# Minibinder variants against small acid-soluble spore protein

The target is small acid-soluble spore protein.

Target sequence: MENKAKKNDKFDPADLKPEDMMKFEIATELGLADKVINGGWRSLTAKESGRIGGLITKRKREMKKEVLKDNN

Starting binder: SEEERLEEQIVETQVTILIAQRVIRTFTRNLRDDGGSASPANVTAAKIVVPYIKKALKEAQAKLKKLQAQLAAVRAAQ

Here is the predicted structure of the unmutated complex.
């Protein structure tokens, strides 16, 4: 019986991609780092997850605009 | 086109560098005594992640240099 598909929920700093770096930084700024470290991303409420996701999207867009402006 | 592909990869890599630099700055501030009320979770997180983010930053900077050289070569061939 296979029911171990949720290991990707654990926070693993050795496997941080750029999006994960920003996600964890935002979680830290919101006071949620301990919750993520101990319980994984699934331990967050829908409201908490939505806040993080919205900020990720906004910050990535802003950073891309800065990069494109500097490259022109 | 090859030029457009390289330009997109350069933008993506530059964004990666900015993300890493910001995260390093944020967590380094949390390790200093005057982050003020840095929580134990923030200190623990910084000790764990900063070395990995610094490694990823160096790799992204090296990748950017290679991509920029490739783009220059493509443009010179046009």
């Amino acid at each position: 019986m296979e029911n171990k598909a949720k290991k990707n929920d654990k926070f693993d700093p050795a496997d941080l991609k750029p999006e994960d770096m920003m996600k964890f930084e935002i979680a830290t700024e919101l006071g949620l780092a301990d919750k993520v470290i101990n319980g994984g991303w699934r331990s967050l409420t829908a409201k908490e997850s939505g806040r993080i996701g919205g900020l990720i999207t906004k910050r990535k867009r802003e950073m891309k605009k800065e990069v494109l402006k500097d490259n022109n | 086109s090859e030029e457009e592909r390289l330009e997109e990869q350069i933008v993506e890599t530059q964004v990666t560098i900015l993300i890493a630099q910001r995260v390093i700055r944020t967590f380094t501030r949390n390790l200093r005594d005057d982050g003020g009320s840095a929580s134990p979770a923030n200190v623990t997180a910084a000790k764990i992640v900063v070395p990995y983010i610094k490694k990823a930053l160096k790799e992204a900077q090296a990748k950017l240099k290679k991509l920029q050289a490739q783009l220059a070569a493509v443009r010179a061939a046009q």

Every structure and outcome here is a model's prediction, and none has been checked by experiment.

## Round 1: A41G

A41G removes the methyl group of Ala41, which sits in binder helix 2 against target Asp34. When it is introduced, the predicted complex is about as tight as before. Gly41 makes a backbone hydrogen bond to Asp34, which may offset the lost packing. The starting sequence remains the working design.

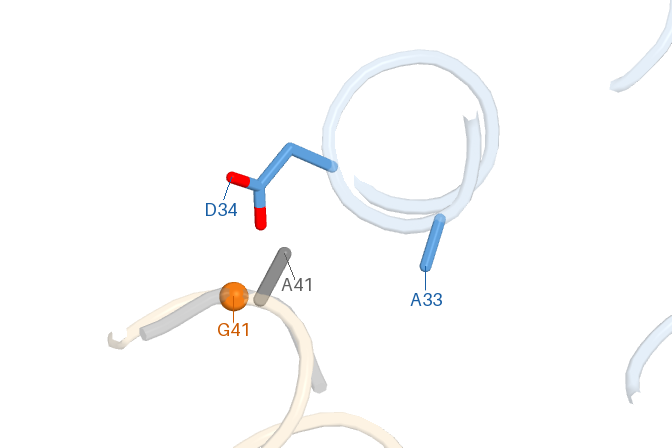
A41G beside target Ala33 and Asp34, with the old side chain in gray, the new one in orange and target residues in blue. Only one of the repeated predictions is pictured each time, with dashes for its possible hydrogen bonds; the description keeps to bonds found in a majority of the models.

## Round 2: L18Y/I19A

Here L18Y/I19A is examined. In binder helix 1, Leu18 grazes target Met63 and Val67, while Ile19 rests against Pro18, Met22 and Met63. Predicted binding is essentially unaffected. Tyr18 settles onto Met63, and Ala19 keeps both methionines but loses Pro18. A gain at one position could be masking a loss at the other. Neither edit is kept.

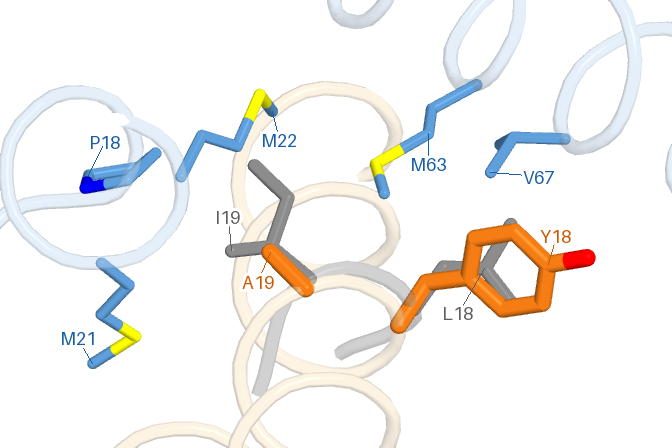
L18Y/I19A with target Pro18, Met21, Met22, Met63 and Val67.

## Round 3: I19Q

I19Q puts a polar amide where binder Ile19 meets target Pro18, Met22 and Met63. Assessed against the target, the variant shows no real change in predicted affinity. Gln19 retains the two methionines, and binder Arg22 gains contact with target Arg59. Glutamine's methylene groups probably supply enough nonpolar surface here. Ile19 stays.

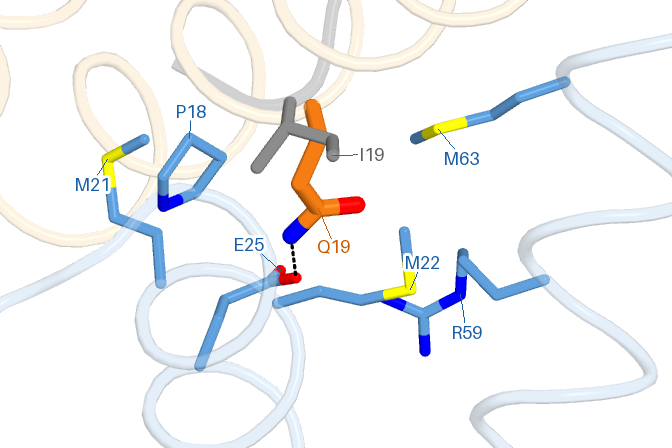
I19Q among target Pro18, Met21, Met22, Glu25, Arg59 and Met63.

## Round 4: I19V/Y52W

I19V/Y52W shortens the same isoleucine and enlarges binder Tyr52, which lies in helix 2 against target Ala14. Logged against the working design, the pair is about equivalent in predicted binding. Val19 keeps the isoleucine's partners and adds target Met21, while Trp52 spreads over target Phe11, Asp12, Pro13, Leu16 and Phe24. The contacts do not explain why this broader footprint brings no benefit. Both edits are set aside.

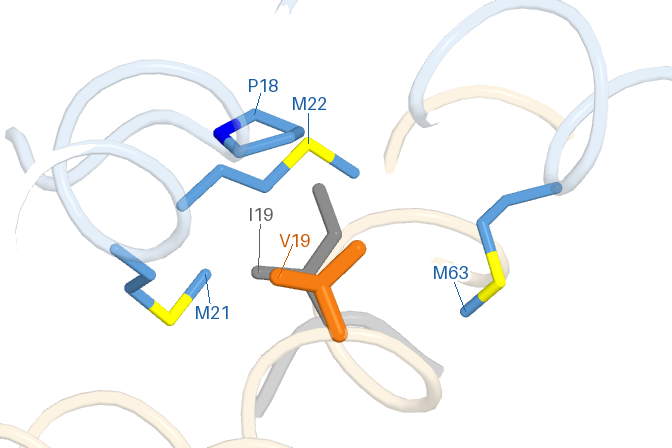
I19V with target Pro18, Met21, Met22 and Met63.

## Round 5: A20L/N42L

A20L/N42L adds a leucine to each binder helix. Ala20 in helix 1 only brushes target Met21, and Asn42 in helix 2 leans on target Thr28. When the pair is introduced, the modelled complex is far tighter.

Leu20 reaches target Pro18, and Leu42 fits against Phe24, Thr28 and Ala33. Binder Ser39 gains a hydrogen bond to target Asp34 and binder Arg22 meets Arg59, while binder Ile19 and Val49 lose Pro18 and Phe24, respectively. Better burial of nonpolar target surface is the likely cause, though neither leucine can be credited alone. Both enter the working design.

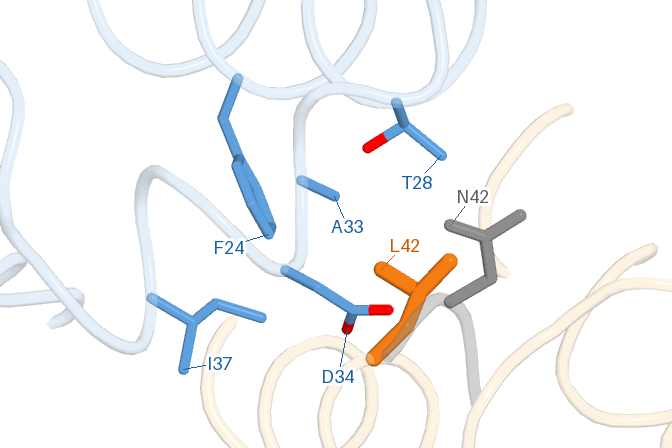
N42L with target Phe24, Thr28, Ala33, Asp34 and Ile37.

## Round 6: I53A

This round examines I53A, which trims a branched side chain in binder helix 2 that presses on target Met21. Predicted binding is greatly enhanced. Ala53 hardly reaches Met21. Binder Arg22 and Ala45 gain packing against target Glu25 and Pro13, respectively, while binder Val15 loses Val67 and binder Val23 loses Glu25. Isoleucine may have crowded Met21 and kept the helices from seating well. I53A is carried forward.

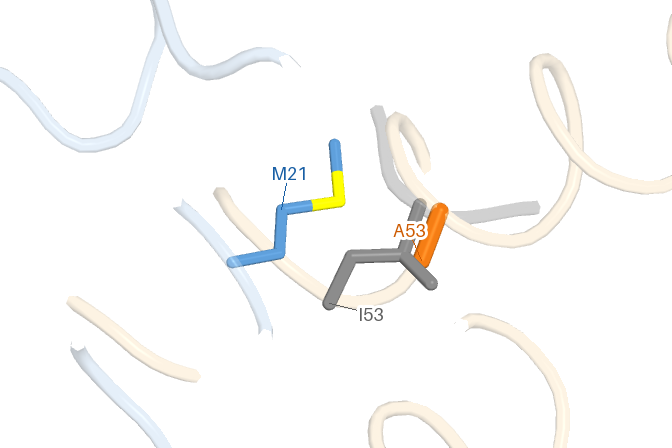
I53A next to target Met21.

## Round 7: F27L

F27L replaces the ring of binder Phe27, in helix 1, which covers target Phe24, Glu25 and Thr28. The variant's computed affinity is about unchanged. Leu27 holds Phe24 and Thr28, binder Val23 takes up packing against Glu25 as Arg22 gives it up, and binder Val49 reaches target Met21. Hydrophobic bulk seems sufficient here without aromaticity. Phe27 is retained.

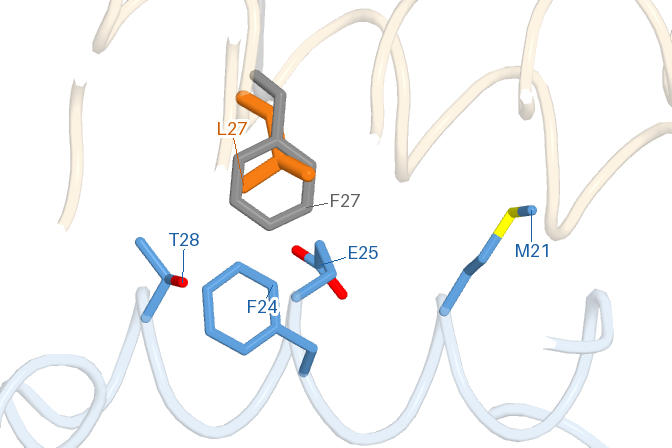
F27L with target Met21, Phe24, Glu25 and Thr28.

## Round 8: V23L

V23L adds a carbon to binder Val23, which faces target Met21 from helix 1. Against the working design, the prediction is far worse. Leu23 touches both Met21 and Glu25, and binder Arg22 and Val49 pick up target Met63 and Met21, respectively. Added contacts do not account for the drop, but the longer side chain may fit poorly in a tight space at the center of the interface. Val23 stays.

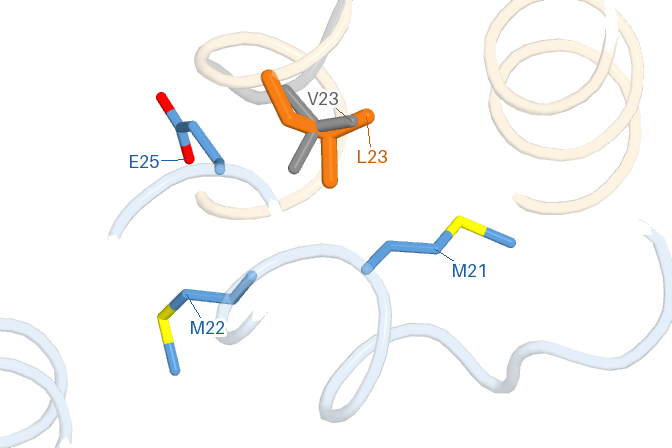
V23L facing target Met21, Met22 and Glu25.

## Round 9: Q68R

Q68R places a positive charge at binder Gln68, a helix 2 residue with no lasting target contact. With the edit in place, the predicted complex is no different to speak of. Arg68 also stays clear of the target, which probably explains the indifference. The edit is not kept.

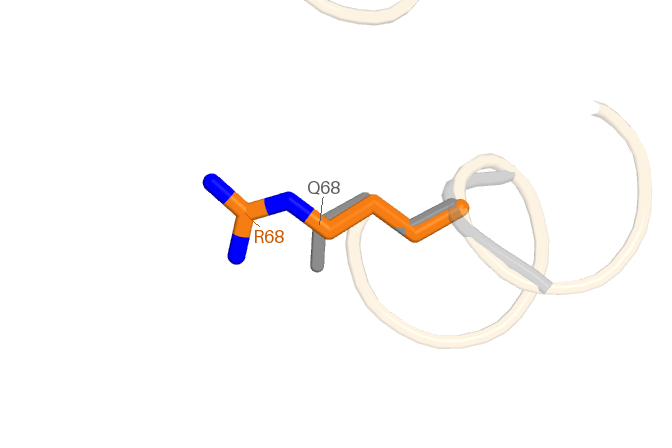
Q68R, with no target residue near enough to be drawn.

## Round 10: I48W

Here I48W is examined, at a binder helix 2 position that lies against Pro13 and Ala14 in a target loop. Predicted binding is diminished. Trp48 keeps only Pro13, binder Ala45 and Val49 both lose that proline, and binder Leu42 loses target Phe24. The large indole plausibly props this stretch of helix away from the target. The working design keeps Ile48.

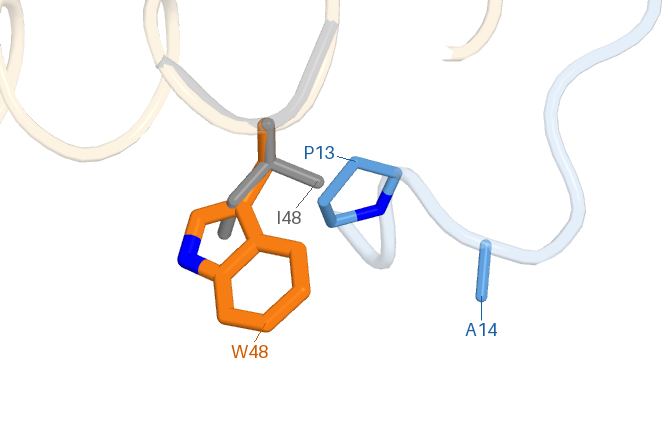
I48W beside target Pro13 and Ala14.

## Round 11: T16L

T16L swaps binder Thr16, which contacts target Pro18 from helix 1, for a larger nonpolar residue. The variant shows neither a clear gain nor a clear loss in predicted affinity. The new leucine meets the same proline, and binder Leu42 slips off target Phe24. The extra hydrophobic surface apparently finds nothing more to cover. Thr16 remains.

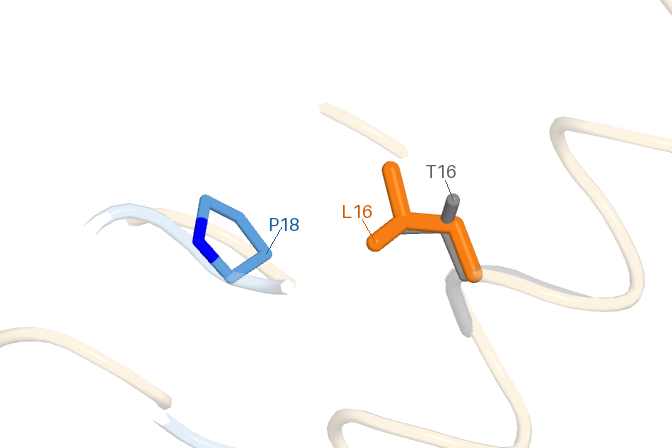
T16L next to target Pro18.

## Round 12: R22K

R22K preserves the charge of binder Arg22 in helix 1, which forms salt bridges with target Glu25 and Glu29 and lies along Glu25 and the like-charged Arg59. Logged against the working design, it is predicted to be roughly equivalent. Lys22 keeps both salt bridges and remains near Arg59 but loses the packing, and binder Leu42 loses target Phe24. Charge may matter more here than shape. Arg22 stays.

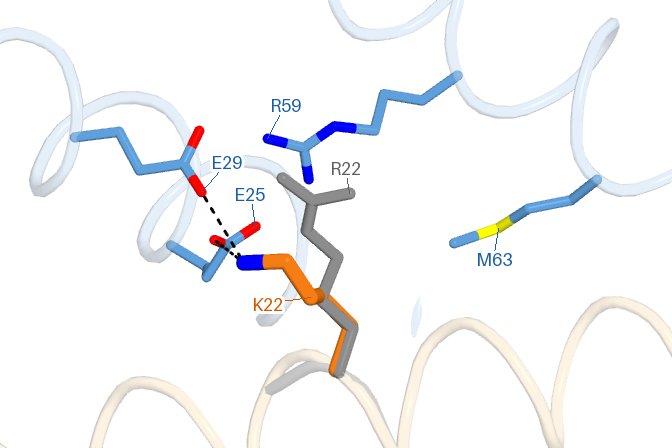
R22K with target Glu25, Glu29, Arg59 and Met63.

## Round 13: A53K

A53K puts a long, charged side chain where binder Ala53 just skims target Met21. When it is introduced, the modelled complex is far weaker. Lys53 presses on Met21 and binder Leu42 gains target Ile37, but in helix 1, Thr16 and Leu20 lose target Pro18 and Phe27 loses Glu25. Renewed crowding at Met21 probably shifts the binder, and partly burying a charge could add to the cost. The edit is dropped.

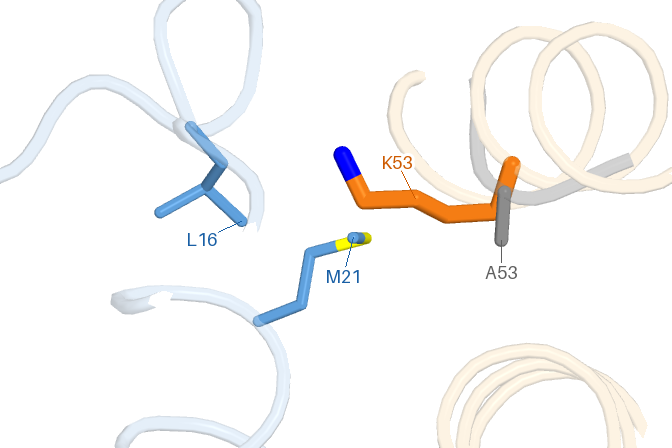
A53K with target Leu16 and Met21.

## Round 14: I48V

This round examines I48V, which shortens binder Ile48 where it meets target Pro13 and Ala14. Computed binding is practically unaffected. Val48 keeps both partners, and binder Leu18 gains target Val67. A compact branched residue seems to suit this loop better than tryptophan does. The working design is unchanged.

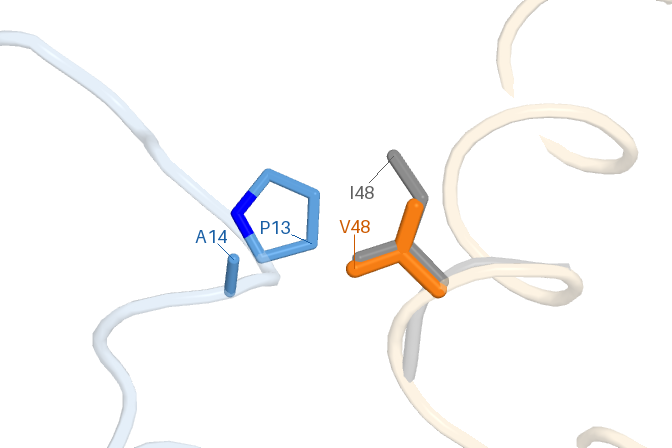
I48V beside target Pro13 and Ala14.

## Round 15: A53G

A53G removes the methyl of binder Ala53, which has only a glancing contact with target Met21. The variant's predicted affinity is about the same. Gly53 is similarly remote from Met21, while binder Leu18, Val23 and Val49 gain target Val67, Glu25 and Met21, respectively. Alanine appears to leave enough room already, and it stays.

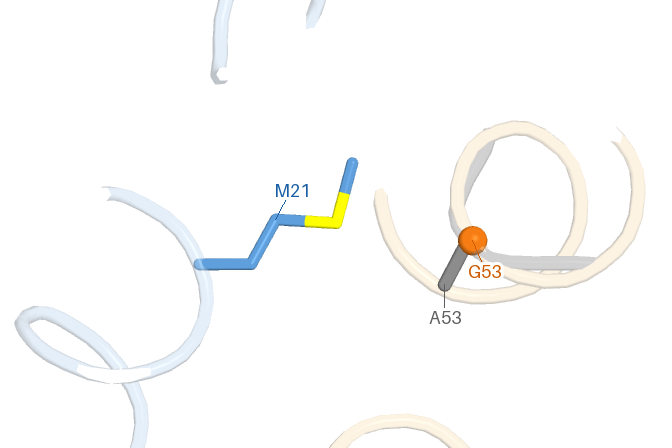
A53G next to target Met21.

## Round 16: Y52G

Y52G removes the whole side chain of binder Tyr52, which rests on target Ala14. Against the working design, predicted binding is better. Gly52 only grazes target Met21, and binder Val23 gains Glu25.

Losing the ring may let the helices settle more comfortably, although these small contact changes do not establish that. The idea is compatible with round 4, where a variant carrying tryptophan here touches more of the target without benefit. Y52G joins the working design.

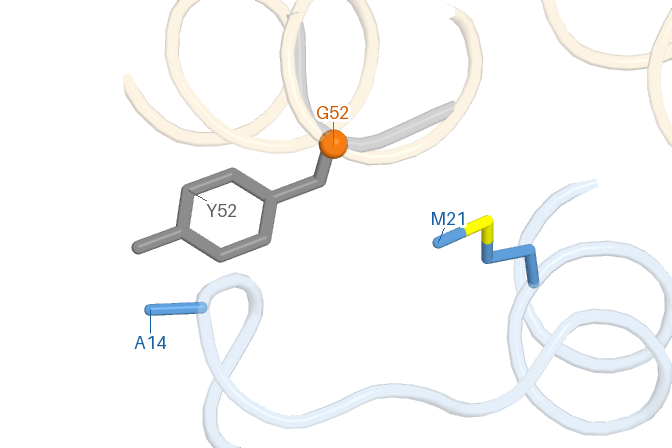
Y52G with target Ala14 and Met21.

## Round 17: A41R

A41R lengthens binder Ala41, which now sits against target Ile37. When it is introduced, the predicted complex is about as tight as before. Arg41 keeps Ile37 and reaches target Asn38, forming a hydrogen bond. Such a bond at the edge of an interface competes with water and probably yields little net gain. Ala41 is retained.

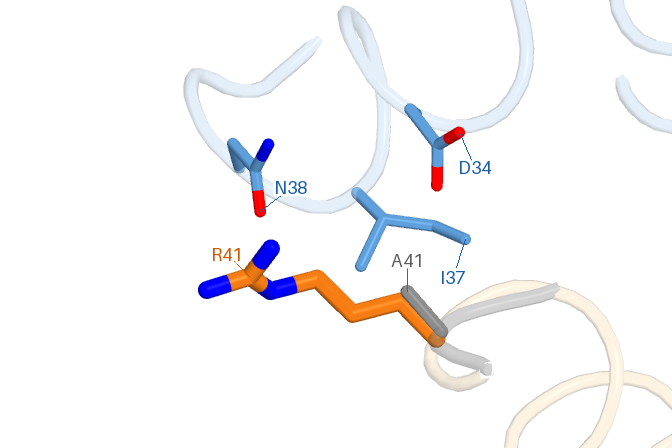
A41R with target Asp34, Ile37 and Asn38.

## Round 18: A53L

Here A53L is examined, with binder Ala53 now in direct contact with target Met21. Predicted binding is sharply diminished. Leu53 still touches Met21 and binder Arg22 gains target Met63, but binder Leu20 loses Pro18 and binder Phe27 loses Thr28. Isoleucine, lysine and leucine all fare much worse than alanine here, while glycine matches it, so size is the likely constraint. Ala53 stays.

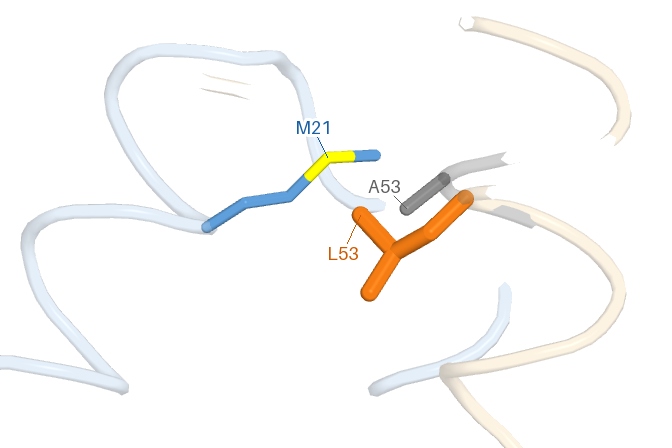
A53L next to target Met21.

## The best design

The best design carries A20L/N42L/Y52G/I53A. It is predicted to bind far better than the start, and its interface is modelled with confidence.

Final binder: SEEERLEEQIVETQVTILILQRVIRTFTRNLRDDGGSASPALVTAAKIVVPGAKKALKEAQAKLKKLQAQLAAVRAAQ

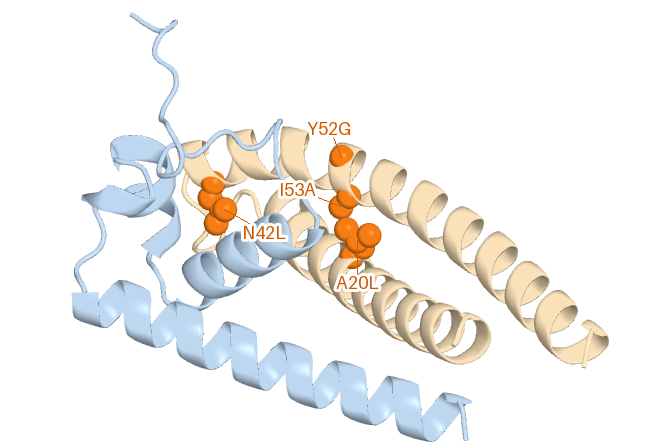
The whole final complex, with the target in pale blue, the binder in pale orange and side chains that differ from the start as orange spheres.

## What this target wants from a binder

The predictions favor a mostly nonpolar face across two helices. On binder helix 1, Val11, Val15 and Leu18 cover the target patch formed by Met63, Lys64, Val67 and Leu68. Binder Thr16, Ile19 and Leu20 gather around target Pro18, while Phe27, Leu42, Ala45 and Val49 surround target Phe24. Leucines at binder positions 20 and 42 are strongly favored as a pair. Position 27 accepts phenylalanine or leucine, and positions 16, 19 and 41 tolerate the alternatives tried.

Polar contacts border this face. Arginine or lysine at binder position 22 pairs with target Glu25 and Glu29. Binder Gln14, Thr26 and Ser39 make modelled hydrogen bonds to target Asn71, Glu25 and Asp34, respectively, though no edit tests them directly.

Above all, the predictions favor leaving room near target Met21 and the loop at Pro13 and Ala14. On the binder, that means alanine or glycine at 53, glycine over tyrosine at 52, valine at 23, and isoleucine or valine at 48. They disfavor large residues at 53, leucine at 23 and tryptophan at 48, even where the added bulk touches more of the target.